# Side-chain substitutions in a nanobody against ParE

The target is the plasmid stabilization system protein ParE from Gammaproteobacteria.

Target sequence: MRLKFTHESFNDLVRLREFIAEKNPSAAEKYARKLMSTIQNLIINPELGKILDEKPDVRELVAGNYIVRYSLRGDIIYILKVWHGKEYR

Starting nanobody, numbered sequentially along its chain: QVKLEESGGGLVQAGGSLRLSCAASGSTSSILFMGWFRQAPGKEREFVADIYWDDDSTYYADSVKGRFTIYRDNYKNTVYLQMNSLKPEDTAVYYCNASDIEYLKRYWGQGTQVTVSS

Computed backbone of the complex, before any changes:
Amino acid sequence: MRLKFTHESFNDLVRLREFIAEKNPSAAEKYARKLMSTIQNLIINPELGKILDEKPDVRELVAGNYIVRYSLRGDIIYILKVWHGKEYR
Amino acid sequence: QVKLEESGGGLVQAGGSLRLSCAASGSTSSILFMGWFRQAPGKEREFVADIYWDDDSTYYADSVKGRFTIYRDNYKNTVYLQMNSLKPEDTAVYYCNASDIEYLKRYWGQGTQVTVSS
Repeated sequence: MRLKFTHESFNDLVRLREFIAEKNPSAAEKYARKLMSTIQNLIINPELGKILDEKPDVRELVAGNYIVRYSLRGDIIYILKVWHGKEYR
Repeated sequence: QVKLEESGGGLVQAGGSLRLSCAASGSTSSILFMGWFRQAPGKEREFVADIYWDDDSTYYADSVKGRFTIYRDNYKNTVYLQMNSLKPEDTAVYYCNASDIEYLKRYWGQGTQVTVSS
């Protein structure tokens, strides 16, 4: 399995990092490493996220305070959206 | 760190063409997208085009589709923006951008001015 990020999901990751960095730049670097490590675990465990009822080819993984929306297509894991659990997404 | 150097801006009449270049140097192994944003006076910076570094797939803002073409030179870590059929509303500072997946950051060039006169 391989990861791919959409423009939206990359923008989400940058936005989330920048929100942390405004308050604590060193915490932002730890966030980036931890969240990416959690997303990379999907390479080994691609079905870890819950299937969405209305979109059966879309899954959501809860990773600490973050929600990762992704889909599986062949050998590719498409990261579609990422948000903090206190955001509407 | 990634360093970006832009070139190719200038003054052109409406209907004319320009080609922008951006060369990336430094730690480029984790670049995900490379491309262009622009900012007109009094407006927010907006996306123009980029290219996915792994497979060269391209993505364009609706306002430039069919007129602008982004492409890269794999040997030089350089991305180009061919801008055809330029309009006065394309007048802006154009910023090269490199999006880094390892650090979850965008790197920016200093900008190059594009001015399209009517």

All structures and binding outcomes here are computational predictions, untested by experiment.

## CDR3 and the target's helices

What happens when the nanobody takes Y103R and L104I, side by side in CDR3?

Result: The mutant is predicted to bind more tightly and becomes the parent, the design against which the next mutant is judged. Ile104 keeps the leucine's contacts with target Leu13, Arg17 and Ala32 and adds Val14 and Met36. Arg103 makes the same backbone hydrogen bond to target Arg17 as the tyrosine did, and binder Asp54 gains a salt bridge to target Arg2. Broader nonpolar packing is a plausible explanation, but the two substitutions cannot be credited separately.

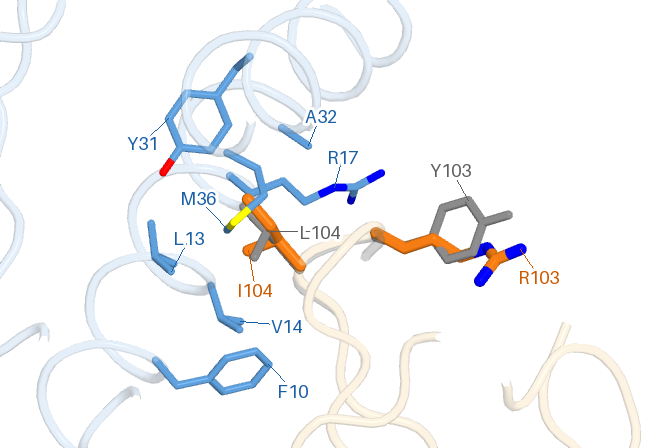
L104I and Y103R near target Leu13, Val14, Arg17 and Met36, with old side chains in gray, new ones in orange and target residues in blue. Here and below, any dashes link polar atoms that lie close in one sampled model; the text follows the consensus of the predictions, so the two can differ.

How does K105R, an exchange of one positive CDR3 residue for another, affect the design?

Result: Predicted binding is about the same, so the parent stays. Like the lysine, Arg105 rests against target Arg17, close to a charge of its own sign. It also forms a salt bridge with target Glu29, which may be too exposed to water to contribute much.

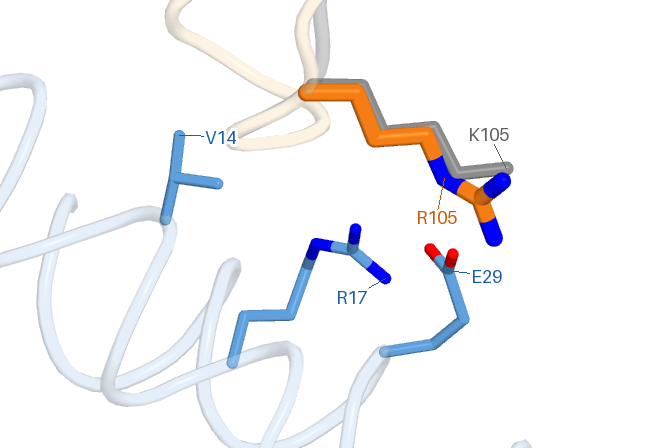
K105R with target Val14, Arg17 and Glu29.

## CDR2 and the target's N-terminal segment

What follows from pairing Y59E in CDR2 with R106G in CDR3?

Result: This mutant is expected to bind about as well as the parent and is not kept. Tyr59 lay against target His7, while Arg106 packed against target Phe10 and hydrogen-bonded to Asn11. Their replacements only graze the target. Binder Asp50 also loses its hold on His7, though binder Phe37 now meets that residue. Binder Ile104 trades packing against target Arg17 for a backbone hydrogen bond. These rearrangements may offset the losses.

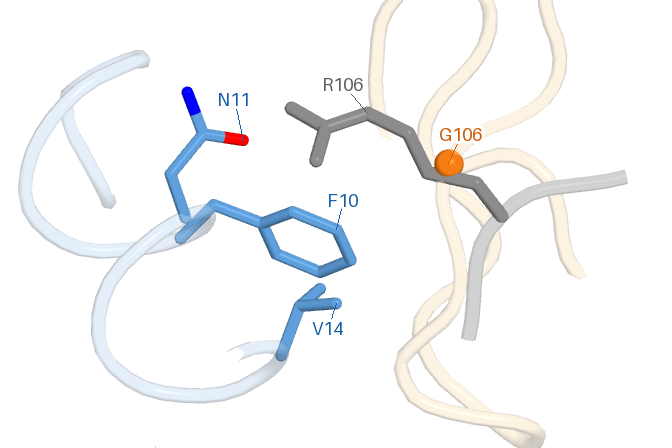
R106G with target Phe10, Asn11 and Val14.

And Y52R alone, which puts a positive charge into CDR2?

Result: A stronger binder is expected, and it becomes the parent. Tyr52 packed against Lys4 on the target's strand and hydrogen-bonded to the backbone of Phe5. Arg52 keeps that bond but brings a like charge near Lys4. Binder Leu32 loses its packing against Phe5, and the salt bridge from binder Asp54 to target Arg2 disappears. The contacts do not explain the improvement.

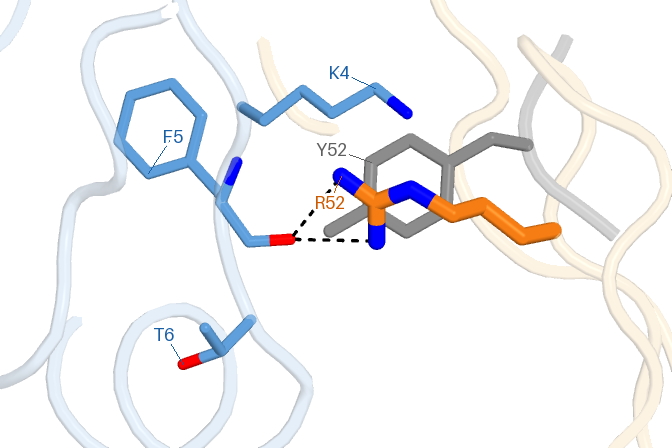
Y52R with target Lys4, Phe5 and Thr6.

## Around target His7 and Phe10

What does S99N, a somewhat larger polar residue in CDR3, do?

Result: The mutant is predicted to bind much more weakly, and the parent stays. Asn99 touches target Phe10 just as the serine did. However, binder Arg106 loses its packing against Phe10, and binder Phe33 loses its packing against target Thr6. The amide may be too bulky here, disturbing the surrounding residues.

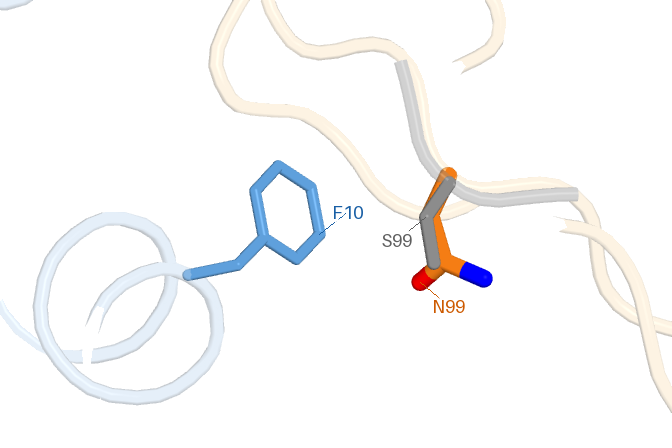
S99N with target Phe10.

In CDR1, how does F33I compare with the parent?

Result: It is expected to be a far weaker binder and is dropped. Phe33 lay against Thr6 in a target loop and His7 in the helix that follows. Ile33 contacts neither and merely brushes target Phe10, although binder Arg106 gains a contact with target Val14. The shorter, branched side chain probably cannot supply the reach and flat surface of the ring.

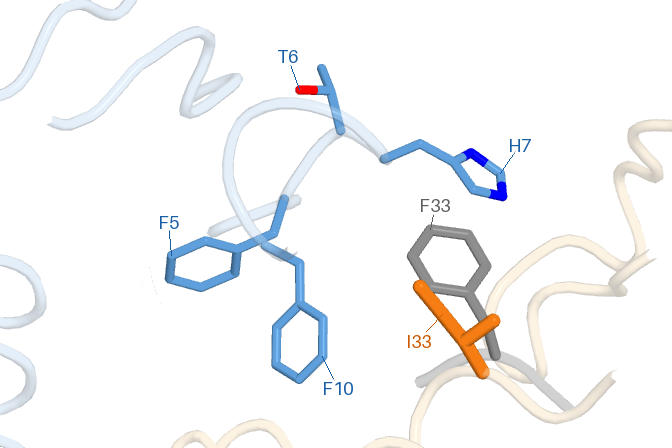
F33I with target Thr6, His7 and Phe10.

What about a larger ring, F33W, together with R106H?

Result: Much weaker binding is predicted, so neither substitution is kept. Trp33 retains the contacts with target Thr6 and His7, adds Phe10 and hydrogen-bonds to His7. His106 preserves the arginine's contacts with target Phe10 and Asn11 and adds Val14. Binder Ile104 also gains a backbone hydrogen bond to target Arg17. These contacts do not account for the decline, which could come from either substitution. A busier interface need not be a better one.

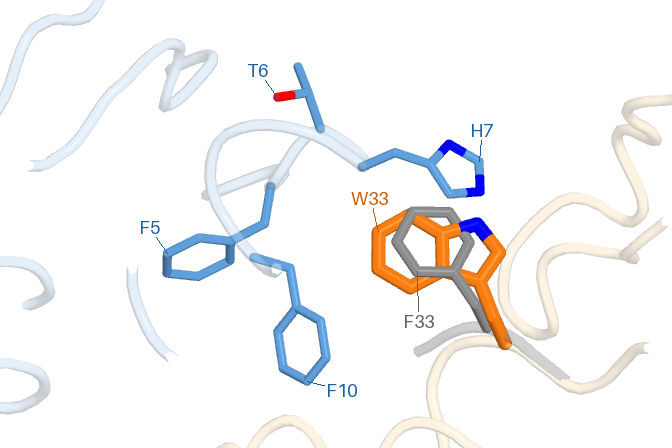
F33W with target Phe5, Thr6, His7 and Phe10.

Suppose the substitutions are F33H in CDR1 and R52Q in CDR2. What then?

Result: The mutant is predicted to bind far more weakly, leaving the parent in place. The smaller, more polar His33 loses target Thr6 and scarcely reaches His7. Gln52 removes the like charge beside target Lys4, but also gives up the hydrogen bond to the Phe5 backbone. Binder Phe47 replaces Tyr59 against His7, and binder Leu32 regains Phe5. Both substituted positions lose their grip, so either could be responsible.

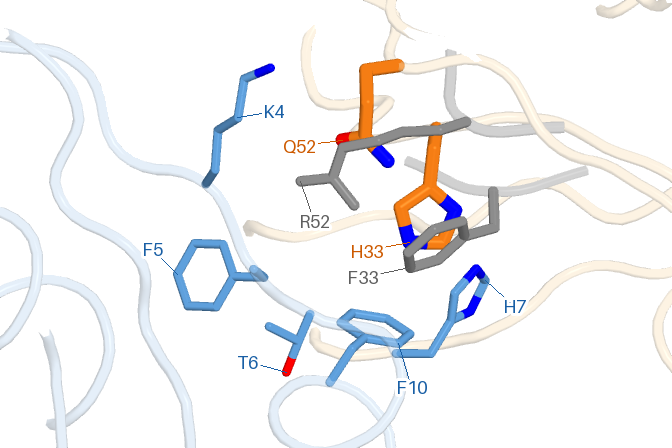
F33H and R52Q with target Lys4, Phe5, Thr6 and His7.

How does the design respond to L32S and F33N, two small polar residues in CDR1?

Result: The prediction is for a much weaker binder, which is set aside. Leu32 was only lightly in touch with target Phe5 and Phe10, whereas Phe33 packed against Thr6 and His7. Neither replacement keeps a stable contact, and binder Lys105 loses its packing against target Arg17. Given the outcome of F33I, removing the ring may be enough to explain this, though L32S could contribute.

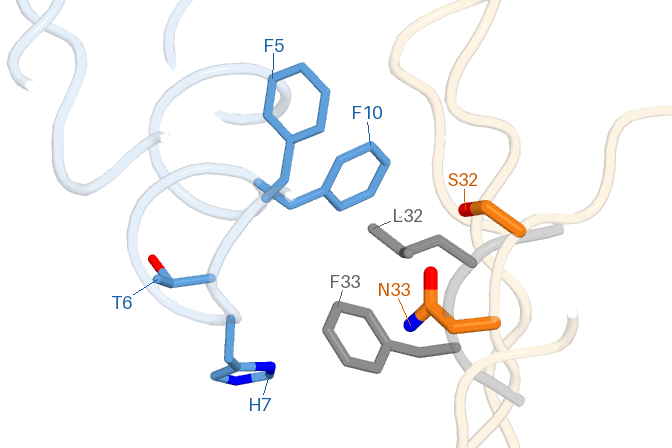
F33N and L32S with target Phe5, Thr6, His7 and Phe10.

What happens when S99N is combined with I101E in CDR3?

Result: This pair is predicted to bind much more weakly and is not carried forward. Ile101 touched a nonpolar cluster of target Phe5, Phe10 and Met36, of which Glu101 keeps only Phe10. Asn99 still meets Phe10, but binder Arg106 again loses it. Binder Phe47 and Arg52 gain packing against target His7 and Lys4, respectively. A carboxylate should suit this oily surface poorly, but S99N is already very costly alone, so the glutamate's share is unknown.

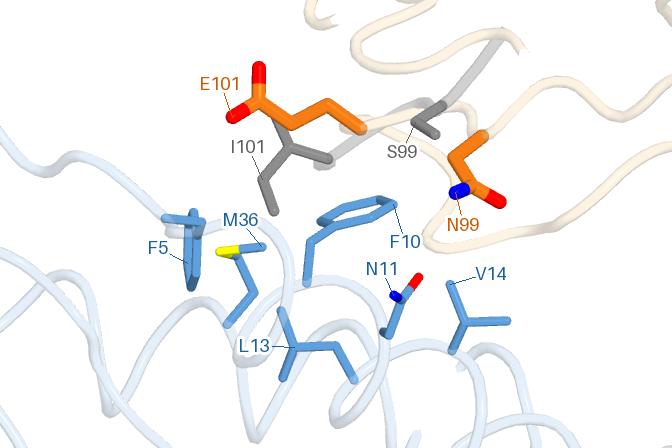
I101E and S99N with target Phe5, Phe10 and Met36.

What is the effect of F33Y in CDR1 alongside the charge reversal D54R in CDR2?

Result: A far weaker binder is expected, and the parent is retained. Tyr33 exchanges packing against target Thr6 and His7 for a hydrogen bond to the Phe5 backbone, while binder Arg52 loses its own bond to that backbone. Asp54 was marginally in contact with target Lys4, and Arg54 has no stable partner. Binder Asp50 stops packing against His7 as binder Phe47 starts. The tyrosine may displace Arg52, and the added positive charge may be unwelcome near Lys4, but this mutant cannot separate those effects.

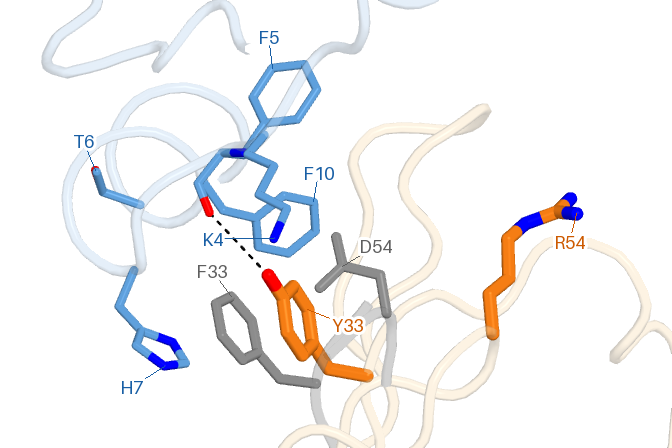
F33Y and D54R with target Lys4, Phe5, Thr6 and His7.

## The helical face and the neighboring strand

What do S99A and I104F do together in CDR3?

Result: The mutant is predicted to bind more tightly and takes over as parent. Ala99 keeps the serine's contact with target Phe10 while shedding a hydroxyl. Phe104 retains target Leu13, Arg17, Ala32 and Met36, gives up Val14, and newly reaches Tyr31 and Leu35. The ring plausibly fills this largely hydrophobic patch between the helices more completely, although alanine may also help.

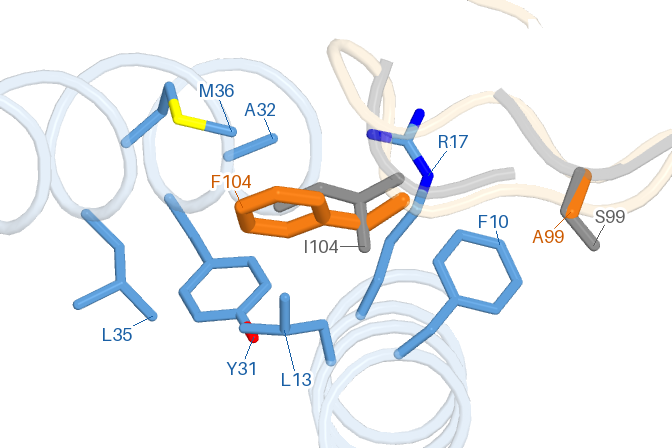
I104F and S99A with target Phe10, Leu13, Tyr31, Leu35 and Met36.

On this parent, what does F33Y do by itself?

Result: Binding is predicted to be weaker, so Phe33 stays. Tyr33 remains against target His7 and hydrogen-bonds to the Phe5 backbone, but loses Thr6. Binder Leu32 gains packing against target Phe10. The hydroxyl is the only chemical difference, and accommodating it may shift the ring at a cost the new bond does not repay.

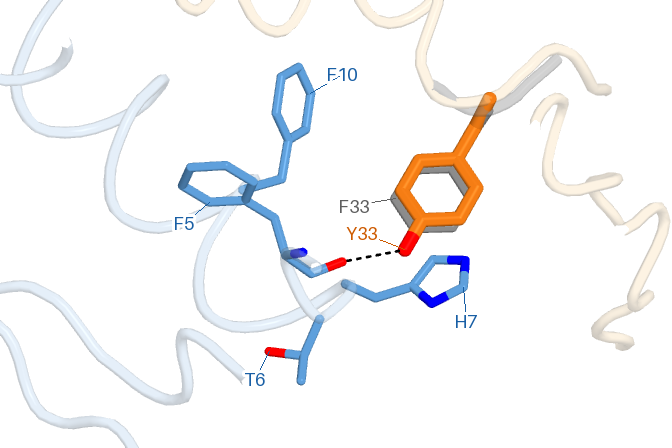
F33Y with target Phe5, Thr6, His7 and Phe10.

How does the design fare with D56G in CDR2 and F104L in CDR3?

Result: It is expected to be a much weaker binder, and both substitutions are discarded. Position 56 has no lasting target contact before or after. Leu104 keeps target Leu13, Arg17, Ala32 and Met36 but loses Tyr31 and Leu35. Target Phe10 gains binder Phe33 as a partner and loses Arg106. Reduced packing at 104 is the likelier cause, though glycine could also loosen CDR2.

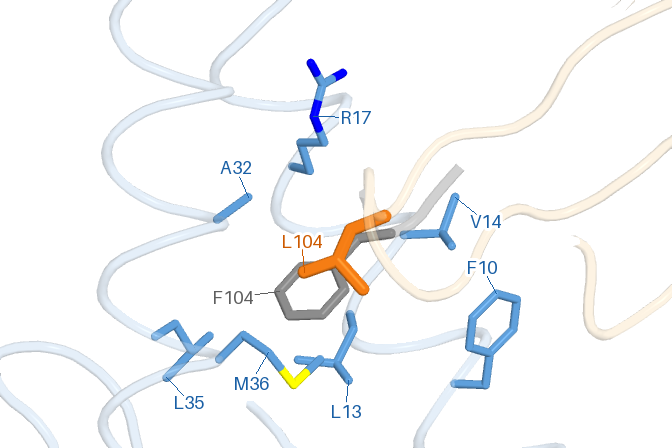
F104L with target Leu13, Arg17, Ala32, Leu35 and Met36.

And if F104L is paired with R106E?

Result: The mutant is predicted to bind far more weakly, so the parent stands. Here Leu104 loses target Met36 as well as Tyr31 and Leu35. Glu106 still touches target Phe10 but lacks the arginine's hydrogen bond to Asn11, while binder Leu32 and Phe33 both gain contact with Phe10. Two large declines sharing F104L suggest that the ring matters, although neither isolates it.

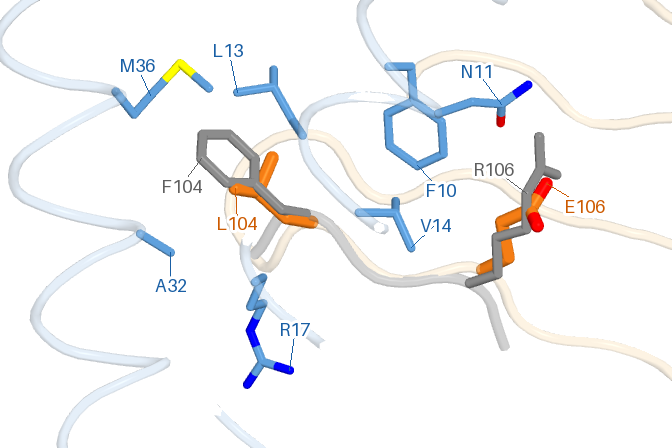
F104L and R106E with target Phe10, Asn11, Leu13 and Met36.

What comes of R52K in CDR2 with D100I in CDR3?

Result: Predicted binding is much weaker, and the mutant is not kept. Lys52 preserves the arginine's hydrogen bond to the backbone of target Phe5. Ile100, like the aspartate, hardly meets target Phe10, and binder Arg103 gains a salt bridge to target Glu29. The contacts leave the decline unexplained. Asp100 might help shape CDR3, or arginine might suit position 52 better than lysine.

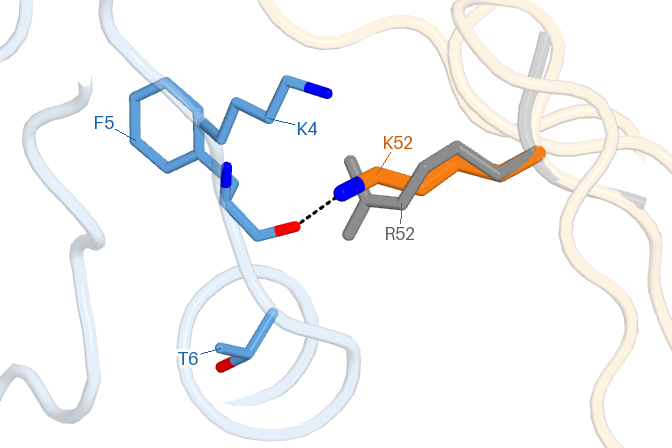
R52K with target Lys4, Phe5 and Thr6.

## The whole interface

The best design is the parent produced by S99A and I104F. It differs from the start by Y52R, S99A, Y103R and L104F, and is predicted to bind far more tightly, with a confidently modelled interface.

Its sequence: QVKLEESGGGLVQAGGSLRLSCAASGSTSSILFMGWFRQAPGKEREFVADIRWDDDSTYYADSVKGRFTIYRDNYKNTVYLQMNSLKPEDTAVYYCNAADIERFKRYWGQGTQVTVSS

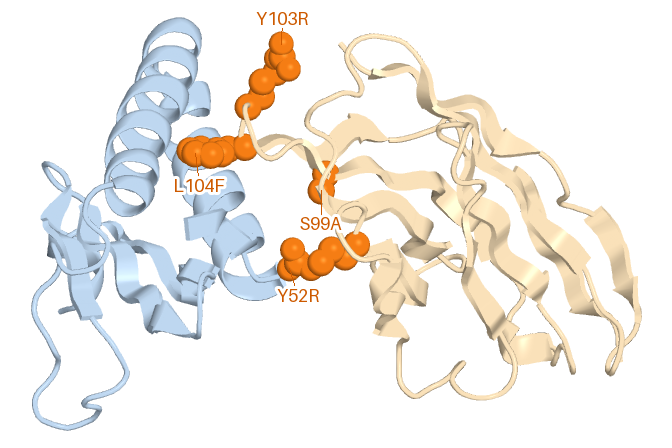
The whole final complex, with the target in pale blue, the binder in pale orange and the side chains that differ from the start as orange spheres.

What does ParE want from a binder? The predictions favor hydrophobic coverage of its helical face. That appears to mean an aromatic ring at binder position 104, reaching target Tyr31 and Leu35, a nonpolar residue such as Ile101 against target Phe5, Phe10 and Met36, and a small residue at 99 beside Phe10. Against target Thr6 and His7 they favor phenylalanine at 33, where every replacement tried, alone or paired, gives weaker predicted binding.

Among polar contacts, the predictions favor arginine over tyrosine at binder position 52, bonded to the target's Phe5 backbone. The best design also keeps binder Asp50 bonded to target His7, Asp55 paired with target Lys4 and Arg103 in a backbone hydrogen bond with target Arg17, though none of these is tested alone. Binder Tyr59 and Arg106 seem less essential, since one mutant replaces both with little predicted change.

The predictions argue against asparagine at 99 and against replacing Phe33, and more tentatively against shrinking Phe104 or charging position 101. They also give little reason to pursue extra hydrogen bonds or salt bridges at the expense of close packing.